# Interface replacements in an antibody Fv against a Helicobacter head decoration protein

A valine on a strand of the target, a head decoration protein from Helicobacter, lies among four light-chain side chains of the starting antibody. The heavy chain meets a more polar region nearby.

Target sequence: MANPIFYSKGKTLGDLLIKTHLSINASFSEATEDNPVGLGTAVIVVAGENGGYTATKAPANEANGILLQSVNNSTDSVGVLIAGEVKESFYEDAQFDKDLRTSLLQNKIVLR

Starting Fv: VH: EVQLVQSGAEVKKPGASVKVSCKASGYTFTSYYMHWVRQAPGQGLEWIGGINPSDGNPIYRRKFQGRVTMTADTSTSTVYMELSSLRSEDTAVYYCARRDRFALDYWGQGTLVTVSS VL: DVQVTQSPSSLSASVGDRVTITCRSSQSYYYIGGPHGLSWYLHKPGKAPQLLIYEASNRASGVPDRFSGSGSGTDFTLTISSLQPEDFATYYCMQVYLYTITFGQGTKVEIK

In silico complex, binder last:
């Protein structure tokens, strides 16, 4: 099997983003498994009392953000889109469903 | 018509294991966390853990870490919770519950697990 | 770990009384794009718990108007404006933080 590496299997931020209206930096919850939580993954983001943001991988119906970079075990902070527009073509059909589209739209993230 | 149907009551001896099933229907199984909650006699509700069925990733309450295993079978829309090294304190009604909008909106009927010598 | 404390542990009331139950979380959470992850449940012996209030203040489908929730941050209240015979039960609040759940210890509402 070939080493894919060059990043997230040849996909880049330019393949994902159309427009950023708002993004934040969040820590990623260590309760998720080892990486490979990749660019474009839907996440839940919460703000804590200390003013910081924390994110973790979300089920489709609760997603309120999209990762703007890949995350591994040692990532201290990751960019998360919380309002904006992303390319539907970034997602293969099997990764995308109506619950995810609905949740993202309710959170001001449009798939075009 | 969301439904969560659990397996039947179990009687176990201390040191044994129990595996409880929860079959979901009426919604997209992989879009929602599934959680397990128990209530021992005379006690309140206690969260055990949950699982994201889309990737099979479980999260356990620290108290149960090492004794509980949760799995999901997407082909049958069923979640399983296995609790090992049973003690009399594990006697409880065990519920599965679907999470939506940060609440548990649908619950299974409950499964009584009795641990006695 | 988030701690959630309910008050009172029990109370006695008559049909028609106004009942107030409080819930205090040790930490405040705010989800980006959404309300609080605090919910209220009714539980009777031999039955599964029933969702009453989600996102701190929204009544679940089919829940009568006499139930209302309020609060934000760390302090939340469930109010039953005029207690009915079917409302004698144990009530729980529940706080969600990302993927984790903490229940309050419960409030038993008994007939006077």
């Amino acid at each position: 099997m070939a080493n894919p590496i060059f990043y997230s299997k040849g996909k880049t931020l330019g393949d994902l983003l159309i427009k950023t209206h708002l993004s934040i930096n969040a820590s990623f919850s260590e309760a998720t498994e080892d990486n490979p939580v990749g660019l474009g993954t839907a996440v839940i983001v919460v703000a804590g009392e200390n003013g910081g943001y924390t994110a973790t991988k979300a089920p489709a119906n609760e997603a309120n953000g999209i990762l703007l970079q890949s995350v591994n075990n040692s990532t201290d902070s990751v960019g998360v889109l919380i309002a904006g527009e992303v390319k539907e073509s970034f997602y293969e059909d099997a990764q995308f469903d109506k619950d995810l589209r609905t949740s993202l739209l309710q959170n001001k993230i449009v798939l075009r | 018509e969301v439904q969560l149907v659990q397996s039947g009551a179990e009687v176990k001896k201390p040191g044994a294991s129990v595996k409880v099933s929860c079959k979901a229907s009426g919604y997209t199984f992989t879009s929602y966390y599934m959680h397990w909650v128990r209530q021992a006699p005379g006690q309140g509700l206690e969260w055990i853990g949950g699982i994201n069925p889309s990737d099979g990733n479980p999260i356990y309450r620290r108290k149960f870490q090492g004794r509980v295993t949760m799995t999901a079978d997407t082909s049958t829309s069923t979640v399983y919770m296995e609790l090992s090294s049973l003690r009399s304190e594990d006697t409880a009604v065990y519920y599965c519950a679907r999470r939506d909008r940060f609440a548990l909106d649908y619950w299974g009927q409950g499964t009584l697990v009795t641990v006695s010598s | 770990d988030v701690q959630v404390t309910q008050s009172p542990s029990s109370l006695s009331a008559s049909v028609g009384d106004r009942v107030t139950i409080t819930c205090r979380s040790s930490q405040s959470y705010y989800y980006i794009g959404g309300p609080h992850g605090l919910s209220w449940y009714l539980h009777k012996p031999g039955k599964a718990p029933q969702l009453l209030i989600y996102e701190a203040s929204n009544r679940a489908s089919g829940v009568p108007d006499r139930f209302s929730g309020s609060g934000s941050g760390t302090d939340f209240t469930l109010t039953i404006s005029s207690l009915q015979p079917e409302d004698f039960a144990t009530y729980y609040c529940m706080q969600v933080y990302l993927y984790t759940i903490t229940f309050g210890q419960g409030t038993k509402v008994e007939i006077k």

All structures and binding verdicts here come from computational prediction, not measurement. Antibody residues are marked HC (heavy chain) or LC (light chain) and numbered sequentially along each chain; unmarked residues belong to the target.

## Design 1: LC S28I

LC S28, in CDR-L1, rests against E49 and shares a backbone hydrogen bond with it. Isoleucine here is predicted to weaken binding, so the start remains the baseline. No reliable pose emerges, but a bulkier, nonpolar side chain may suit the acidic neighbour poorly.

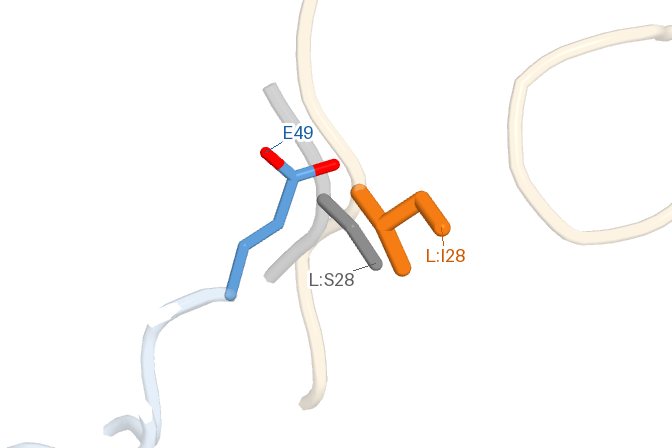
LC S28I beside E49, with the old side chain gray, the new one orange and target residues blue. Each close-up shows one of several predicted models, with close polar atoms joined by dashes; the description keeps to bonds found in a majority of the models.

## Design 2: HC Y33F/F102I

HC Y33, in CDR-H1, contacts P59 and hydrogen-bonds to the K57 backbone. HC F102, in CDR-H3, lies against I44 and E62, with a backbone hydrogen bond to the latter. Predicted affinity increases greatly, and both replacements enter the baseline.

HC F33, lacking the hydroxyl, nestles against I44, P59 and E62, while HC I102 makes no persistent contact. HC N52 now meets P59, and HC D100 approaches the like-charged E62. The ring may use room freed by the smaller isoleucine, though neither replacement is tested alone.

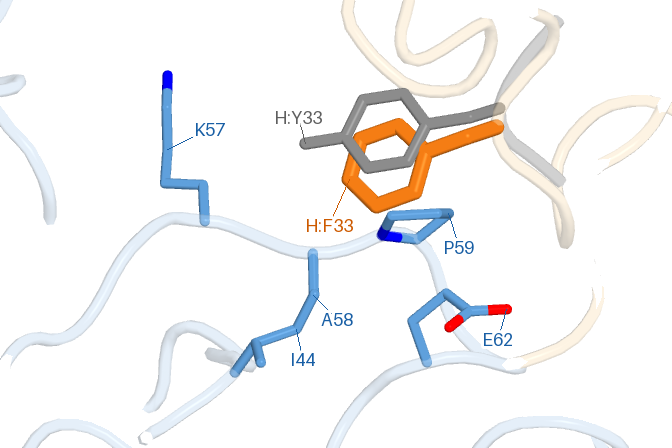
HC Y33F with I44, K57, P59 and E62.

## Design 3: HC N52A/LC G34S

HC N52, in CDR-H2, sits against P59, and LC G34, in CDR-L1, grazes N107. The modelled interface deteriorates. The alanine scarcely reaches P59, the serine finds no lasting partner, and LC I32 loses contact with Y53. Reduced packing or lost glycine flexibility could be responsible.

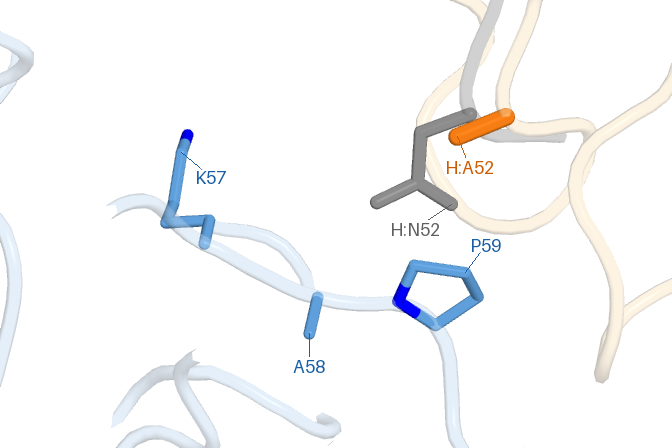
HC N52A near K57, A58 and P59.

## Design 4: LC G33E

LC G33, in CDR-L1, lightly contacts Q106 and N107. The glutamate variant is expected to be a weaker binder. It only brushes N107 and K108, forming no salt bridge, and LC I32 loses its backbone hydrogen bond to N64. Glycine may permit a loop shape that glutamate disturbs.

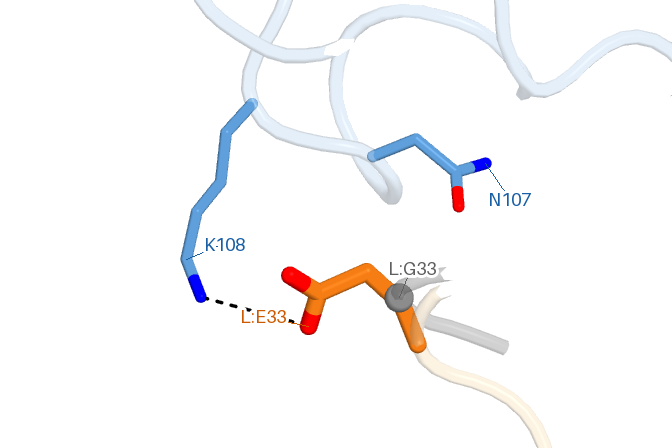
LC G33E beside N107 and K108.

## Design 5: LC Y99N

LC Y99, in CDR-L3, has only marginal contact with T56 in the baseline. Asparagine is predicted to strengthen binding and is carried forward.

LC N99 hydrogen-bonds to T56 and the K57 backbone, suggesting that a short amide fits these polar groups better than a large ring. Elsewhere, HC S31 gains a backbone-to-backbone bond with A60, while HC F33 loses its packing against I44 and E62.

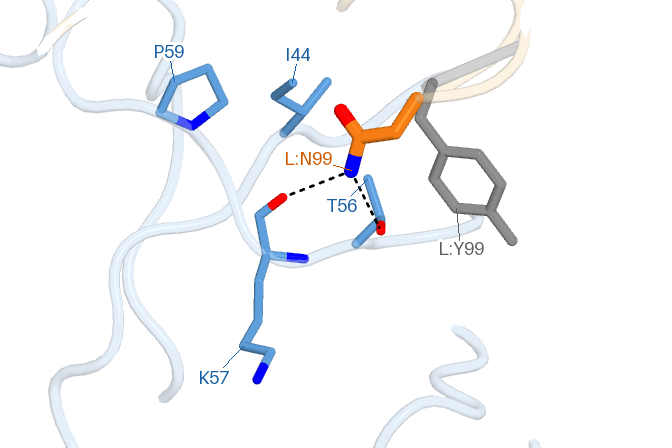
LC Y99N with I44, T56, K57 and P59.

## Design 6: LC Y31L/Y97L

LC Y31, in CDR-L1, covers I44 and V46, and LC Y97, in CDR-L3, also meets V46. With two leucines, predicted affinity decreases. Both merely skim the target, and the backbone bond from LC I32 to N64 disappears. Leucine preserves hydrophobicity but probably lacks the reach of a ring at one or both positions.

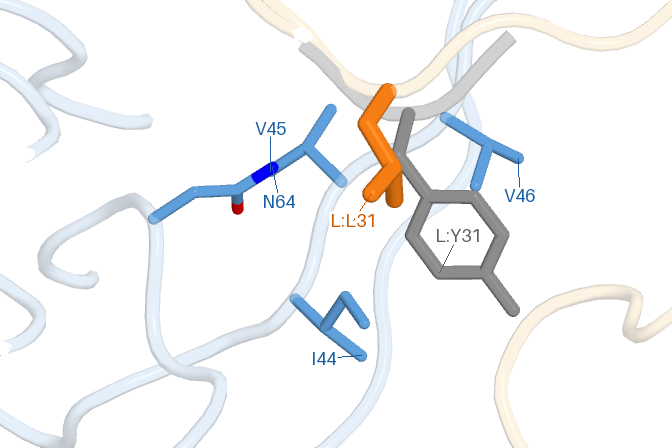
LC Y31L with I44, V45, V46 and N64.

## Design 7: LC I32M/N99T

LC I32, in CDR-L1, packs against V45 and Y53 and makes backbone hydrogen bonds with V45 and N64; LC N99 bonds to T56 and K57. Predicted affinity is essentially unchanged, and the baseline stands.

Methionine keeps the packing, threonine grazes T56, and both positions lose their hydrogen bonds. HC S31 loses its bond to A60, but HC F33 regains I44 and E62, which may offset the losses.

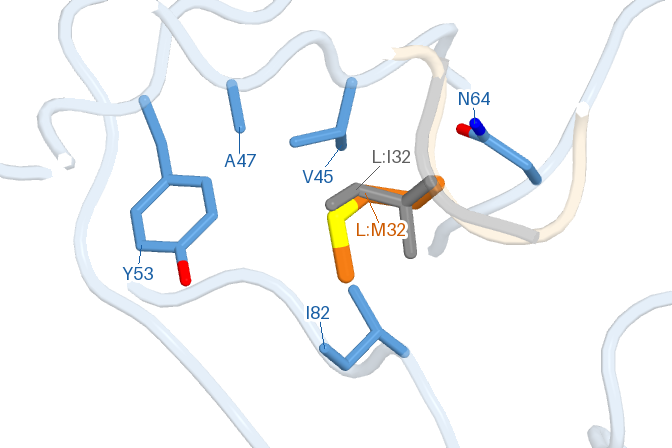
LC I32M among V45, Y53, N64 and I82.

## Design 8: LC I32K

Lysine replaces LC I32, the hydrophobic partner of V45 and Y53. The modelled interface deteriorates sharply. LC K32 lies instead against N64, I82 and N107 and hydrogen-bonds to their backbones, while LC N99 loses its bond to K57. The new bonds apparently cannot repay the cost of leaving V45 and Y53 and bringing a charge into a largely nonpolar site.

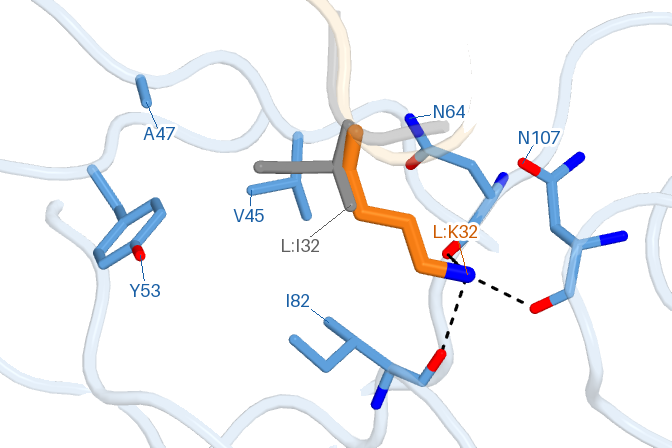
LC I32K among V45, Y53, N64, I82 and N107.

## Design 9: HC S31D/LC Y29N

HC S31, in CDR-H1, pairs its backbone with those of A60 and N61 and hydrogen-bonds to D97 and D99. LC Y29, in CDR-L1, brushes V46, A47 and G48. Together the replacements are predicted to weaken binding greatly, and the antibody cannot be placed with confidence. Repulsion between the new aspartate and the two target aspartates is plausible, although losing the tyrosine may also matter.

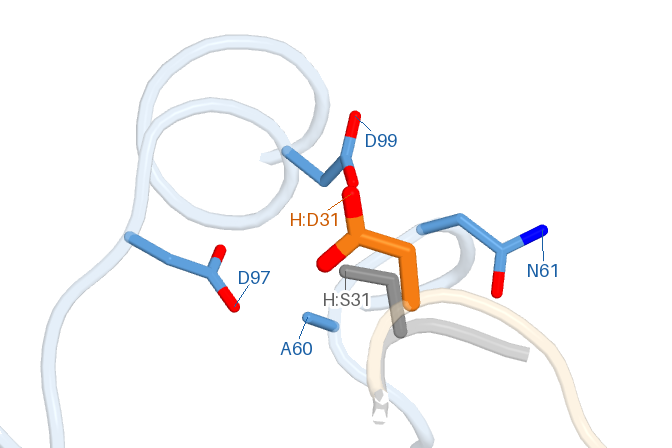
HC S31D, laid onto the baseline pose, with A60, N61, D97 and D99.

## Design 10: HC S31H

Histidine takes the place of HC S31 beside D97 and D99. Predicted affinity decreases. HC H31 still bonds to both aspartates and N61, but trades the backbone bond with A60 for packing, and LC N99 loses its K57 bond. The larger side chain may hinder close backbone pairing.

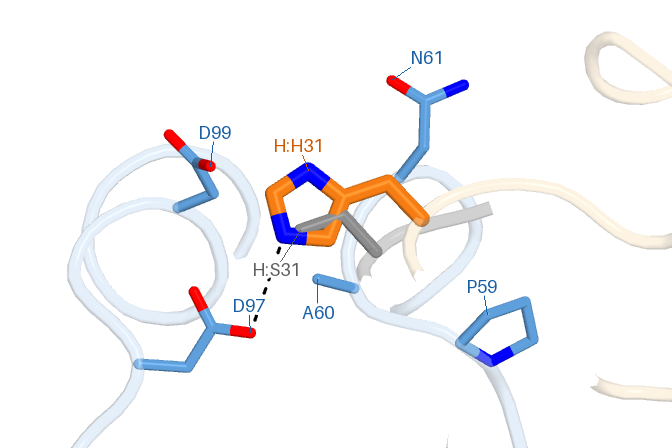
HC S31H with A60, N61, D97 and D99.

## Design 11: LC Y31S

Serine replaces LC Y31, whose ring spans I44 and V46. A weaker binder is expected. LC S31 hydrogen-bonds to N64 but gives up both hydrophobic contacts. As in design 6, the result suggests that this patch benefits from a broad aromatic face.

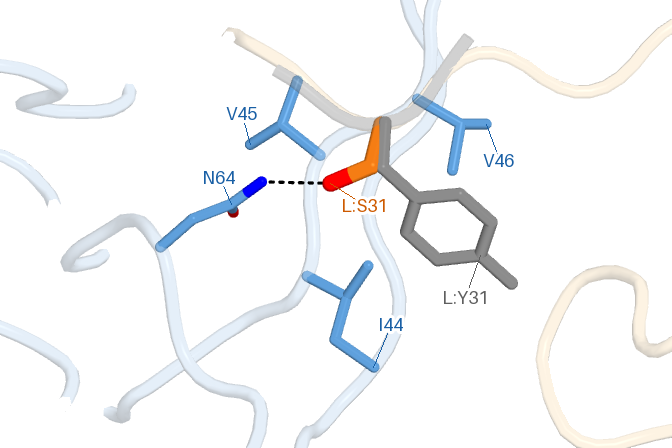
LC Y31S with I44, V45, V46 and N64.

## Design 12: LC S28T

LC S28, the neighbour of E49, becomes threonine. The modelled interface is about as good as before, and serine stays in the baseline. Threonine preserves the contacts and adds a backbone-to-backbone bond with E49. Since threonine and isoleucine are both branched, their different outcomes may reflect polarity or size.

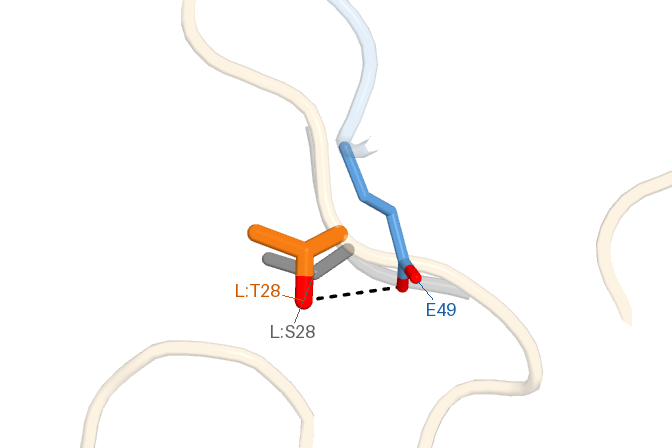
LC S28T beside E49.

## Design 13: HC R99N/LC L98Q

HC R99, in CDR-H3, forms a salt bridge with E62, while LC L98, in CDR-L3, presses against V46 and T56. Predicted affinity decreases steeply, and no dependable pose results. The pair removes a complementary charge and makes a hydrophobic contact polar; either change, or both, could explain the loss.

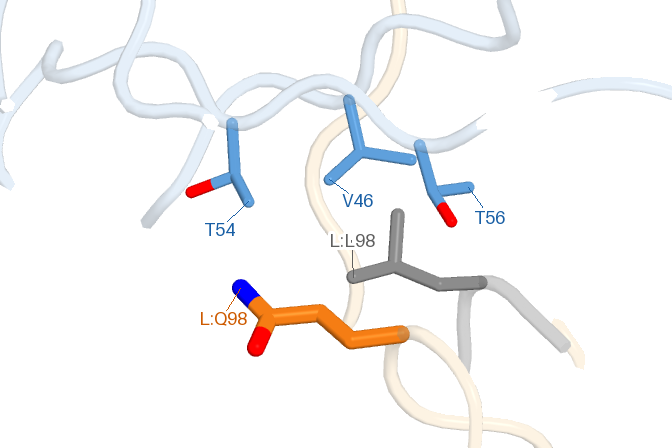
LC L98Q, laid onto the baseline pose, with V46, T54 and T56.

## Design 14: LC Y30H

LC Y30, in CDR-L1, engages A47 through a hydrogen bond between their backbones. With histidine the modelled interface improves, and this design becomes the baseline. LC H30 retains the bond and also packs against A47, while LC L98 gains contact with I44. The smaller ring may settle more closely against the strand.

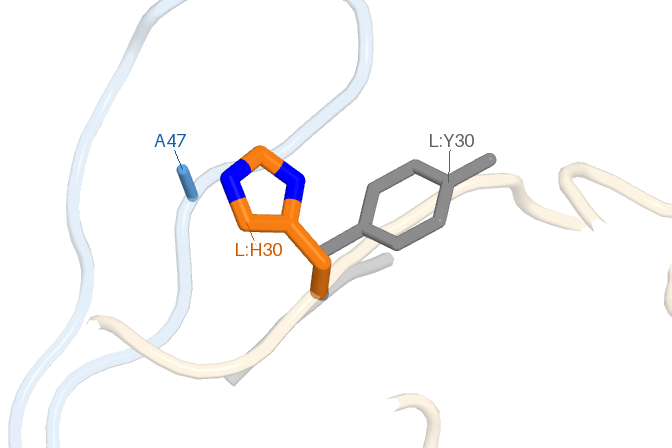
LC Y30H beside A47.

## Design 15: LC H30Y/N99K

LC H30, against A47, returns to tyrosine, and LC N99, bonded to the K57 backbone, becomes lysine. This design is expected to be a much weaker binder, and its pose is uncertain. The reversal presumably forfeits the preceding gain, but tyrosine was compatible with earlier poses. That points to the lysine, whose positive charge may be repelled by K57.

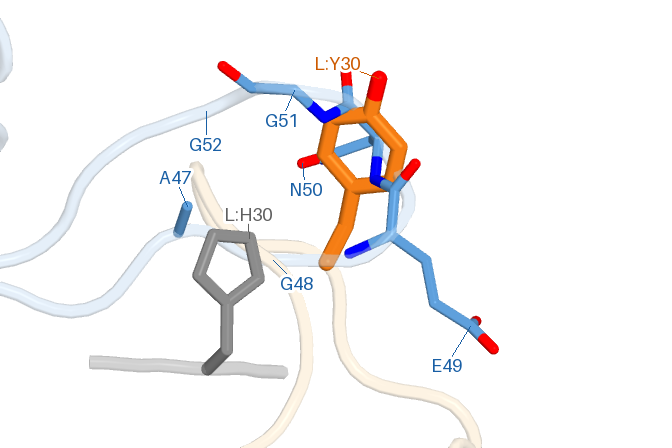
LC H30Y, laid onto the baseline pose, with A47 through G52.

## Design 16: HC N57H

HC N57, in CDR-H2, makes glancing contact with K57. Histidine leaves predicted binding about the same and is not retained. It hydrogen-bonds to N35, a seemingly peripheral contact that brings no evident benefit.

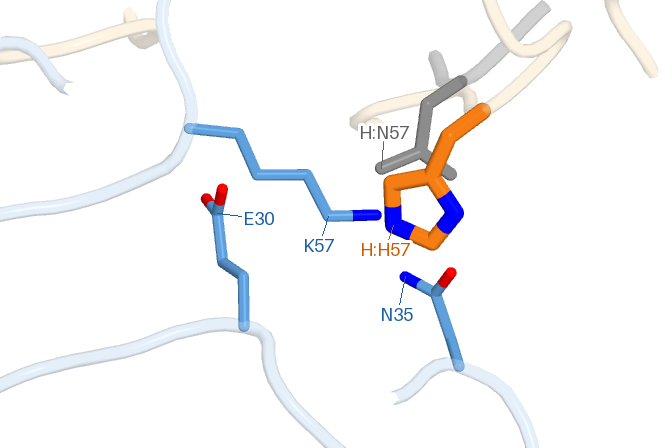
HC N57H with E30, N35 and K57.

## Design 17: HC N52Y/LC I32Y

HC N52 now only skims A58 and P59. LC I32 pairs with the V45 backbone and fits against V45, Y53 and I82. Tyrosine at both positions is predicted to weaken binding substantially.

HC Y52 contacts F6 and P59. LC Y32 keeps V45 and I82 and adds a backbone bond to N64, but loses Y53. These contacts do not readily explain so large a decline; crowding by either ring is one possibility.

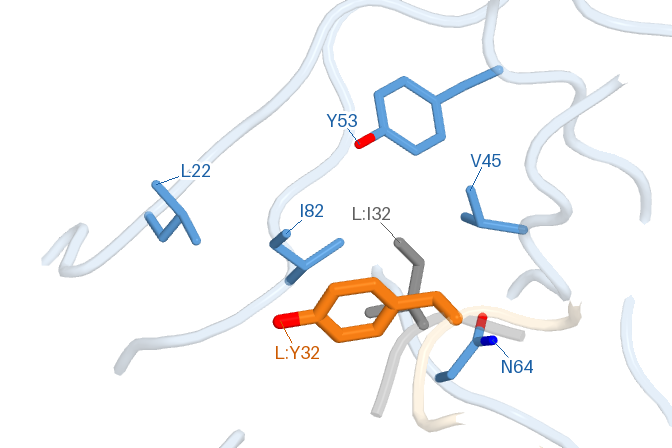
LC I32Y among L22, V45, Y53, N64 and I82.

## HC Y33F/F102I with LC Y30H/Y99N

Design 14, which also carries the replacements of designs 2 and 5, ranks best overall, with far higher predicted affinity than the start and a confidently modelled interface.

Final Fv: VH: EVQLVQSGAEVKKPGASVKVSCKASGYTFTSYFMHWVRQAPGQGLEWIGGINPSDGNPIYRRKFQGRVTMTADTSTSTVYMELSSLRSEDTAVYYCARRDRIALDYWGQGTLVTVSS VL: DVQVTQSPSSLSASVGDRVTITCRSSQSYHYIGGPHGLSWYLHKPGKAPQLLIYEASNRASGVPDRFSGSGSGTDFTLTISSLQPEDFATYYCMQVYLNTITFGQGTKVEIK

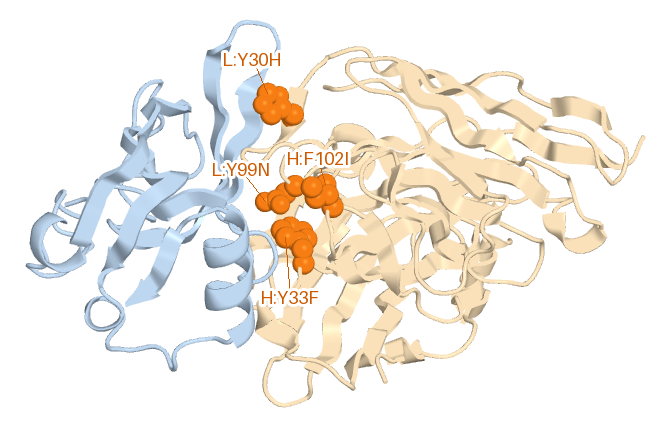
The final complex, with the target pale blue, the antibody pale orange and side chains that differ from the start as orange spheres.

Along the I44–A47 strand, the predictions favor backbone pairing combined with hydrophobic cover: histidine at LC 30, an aromatic ring at LC 31 and a medium-sized nonpolar residue at LC 32, facing V45, Y53 and I82. LC Y29, LC Y97 and LC L98 complete the packing around V46, although none is tested alone. A small hydroxyl-bearing residue suits LC 28, glycine suits LC 33, and asparagine at LC 99 reaches the K57 backbone.

In the heavy chain, the predictions favor a small serine at HC 31 beside D97 and D99, and phenylalanine at HC 33 against P59 in combination with isoleucine at HC 102. The best design also keeps the salt bridge from HC R99 to E62.

The models argue against lysine at LC 32 or LC 99, isoleucine at LC 28, removal of the LC 31 ring and added bulk at HC 31. On the less direct evidence of paired replacements, they also disfavor an acid at HC 31 and tyrosines together at HC 52 and LC 32.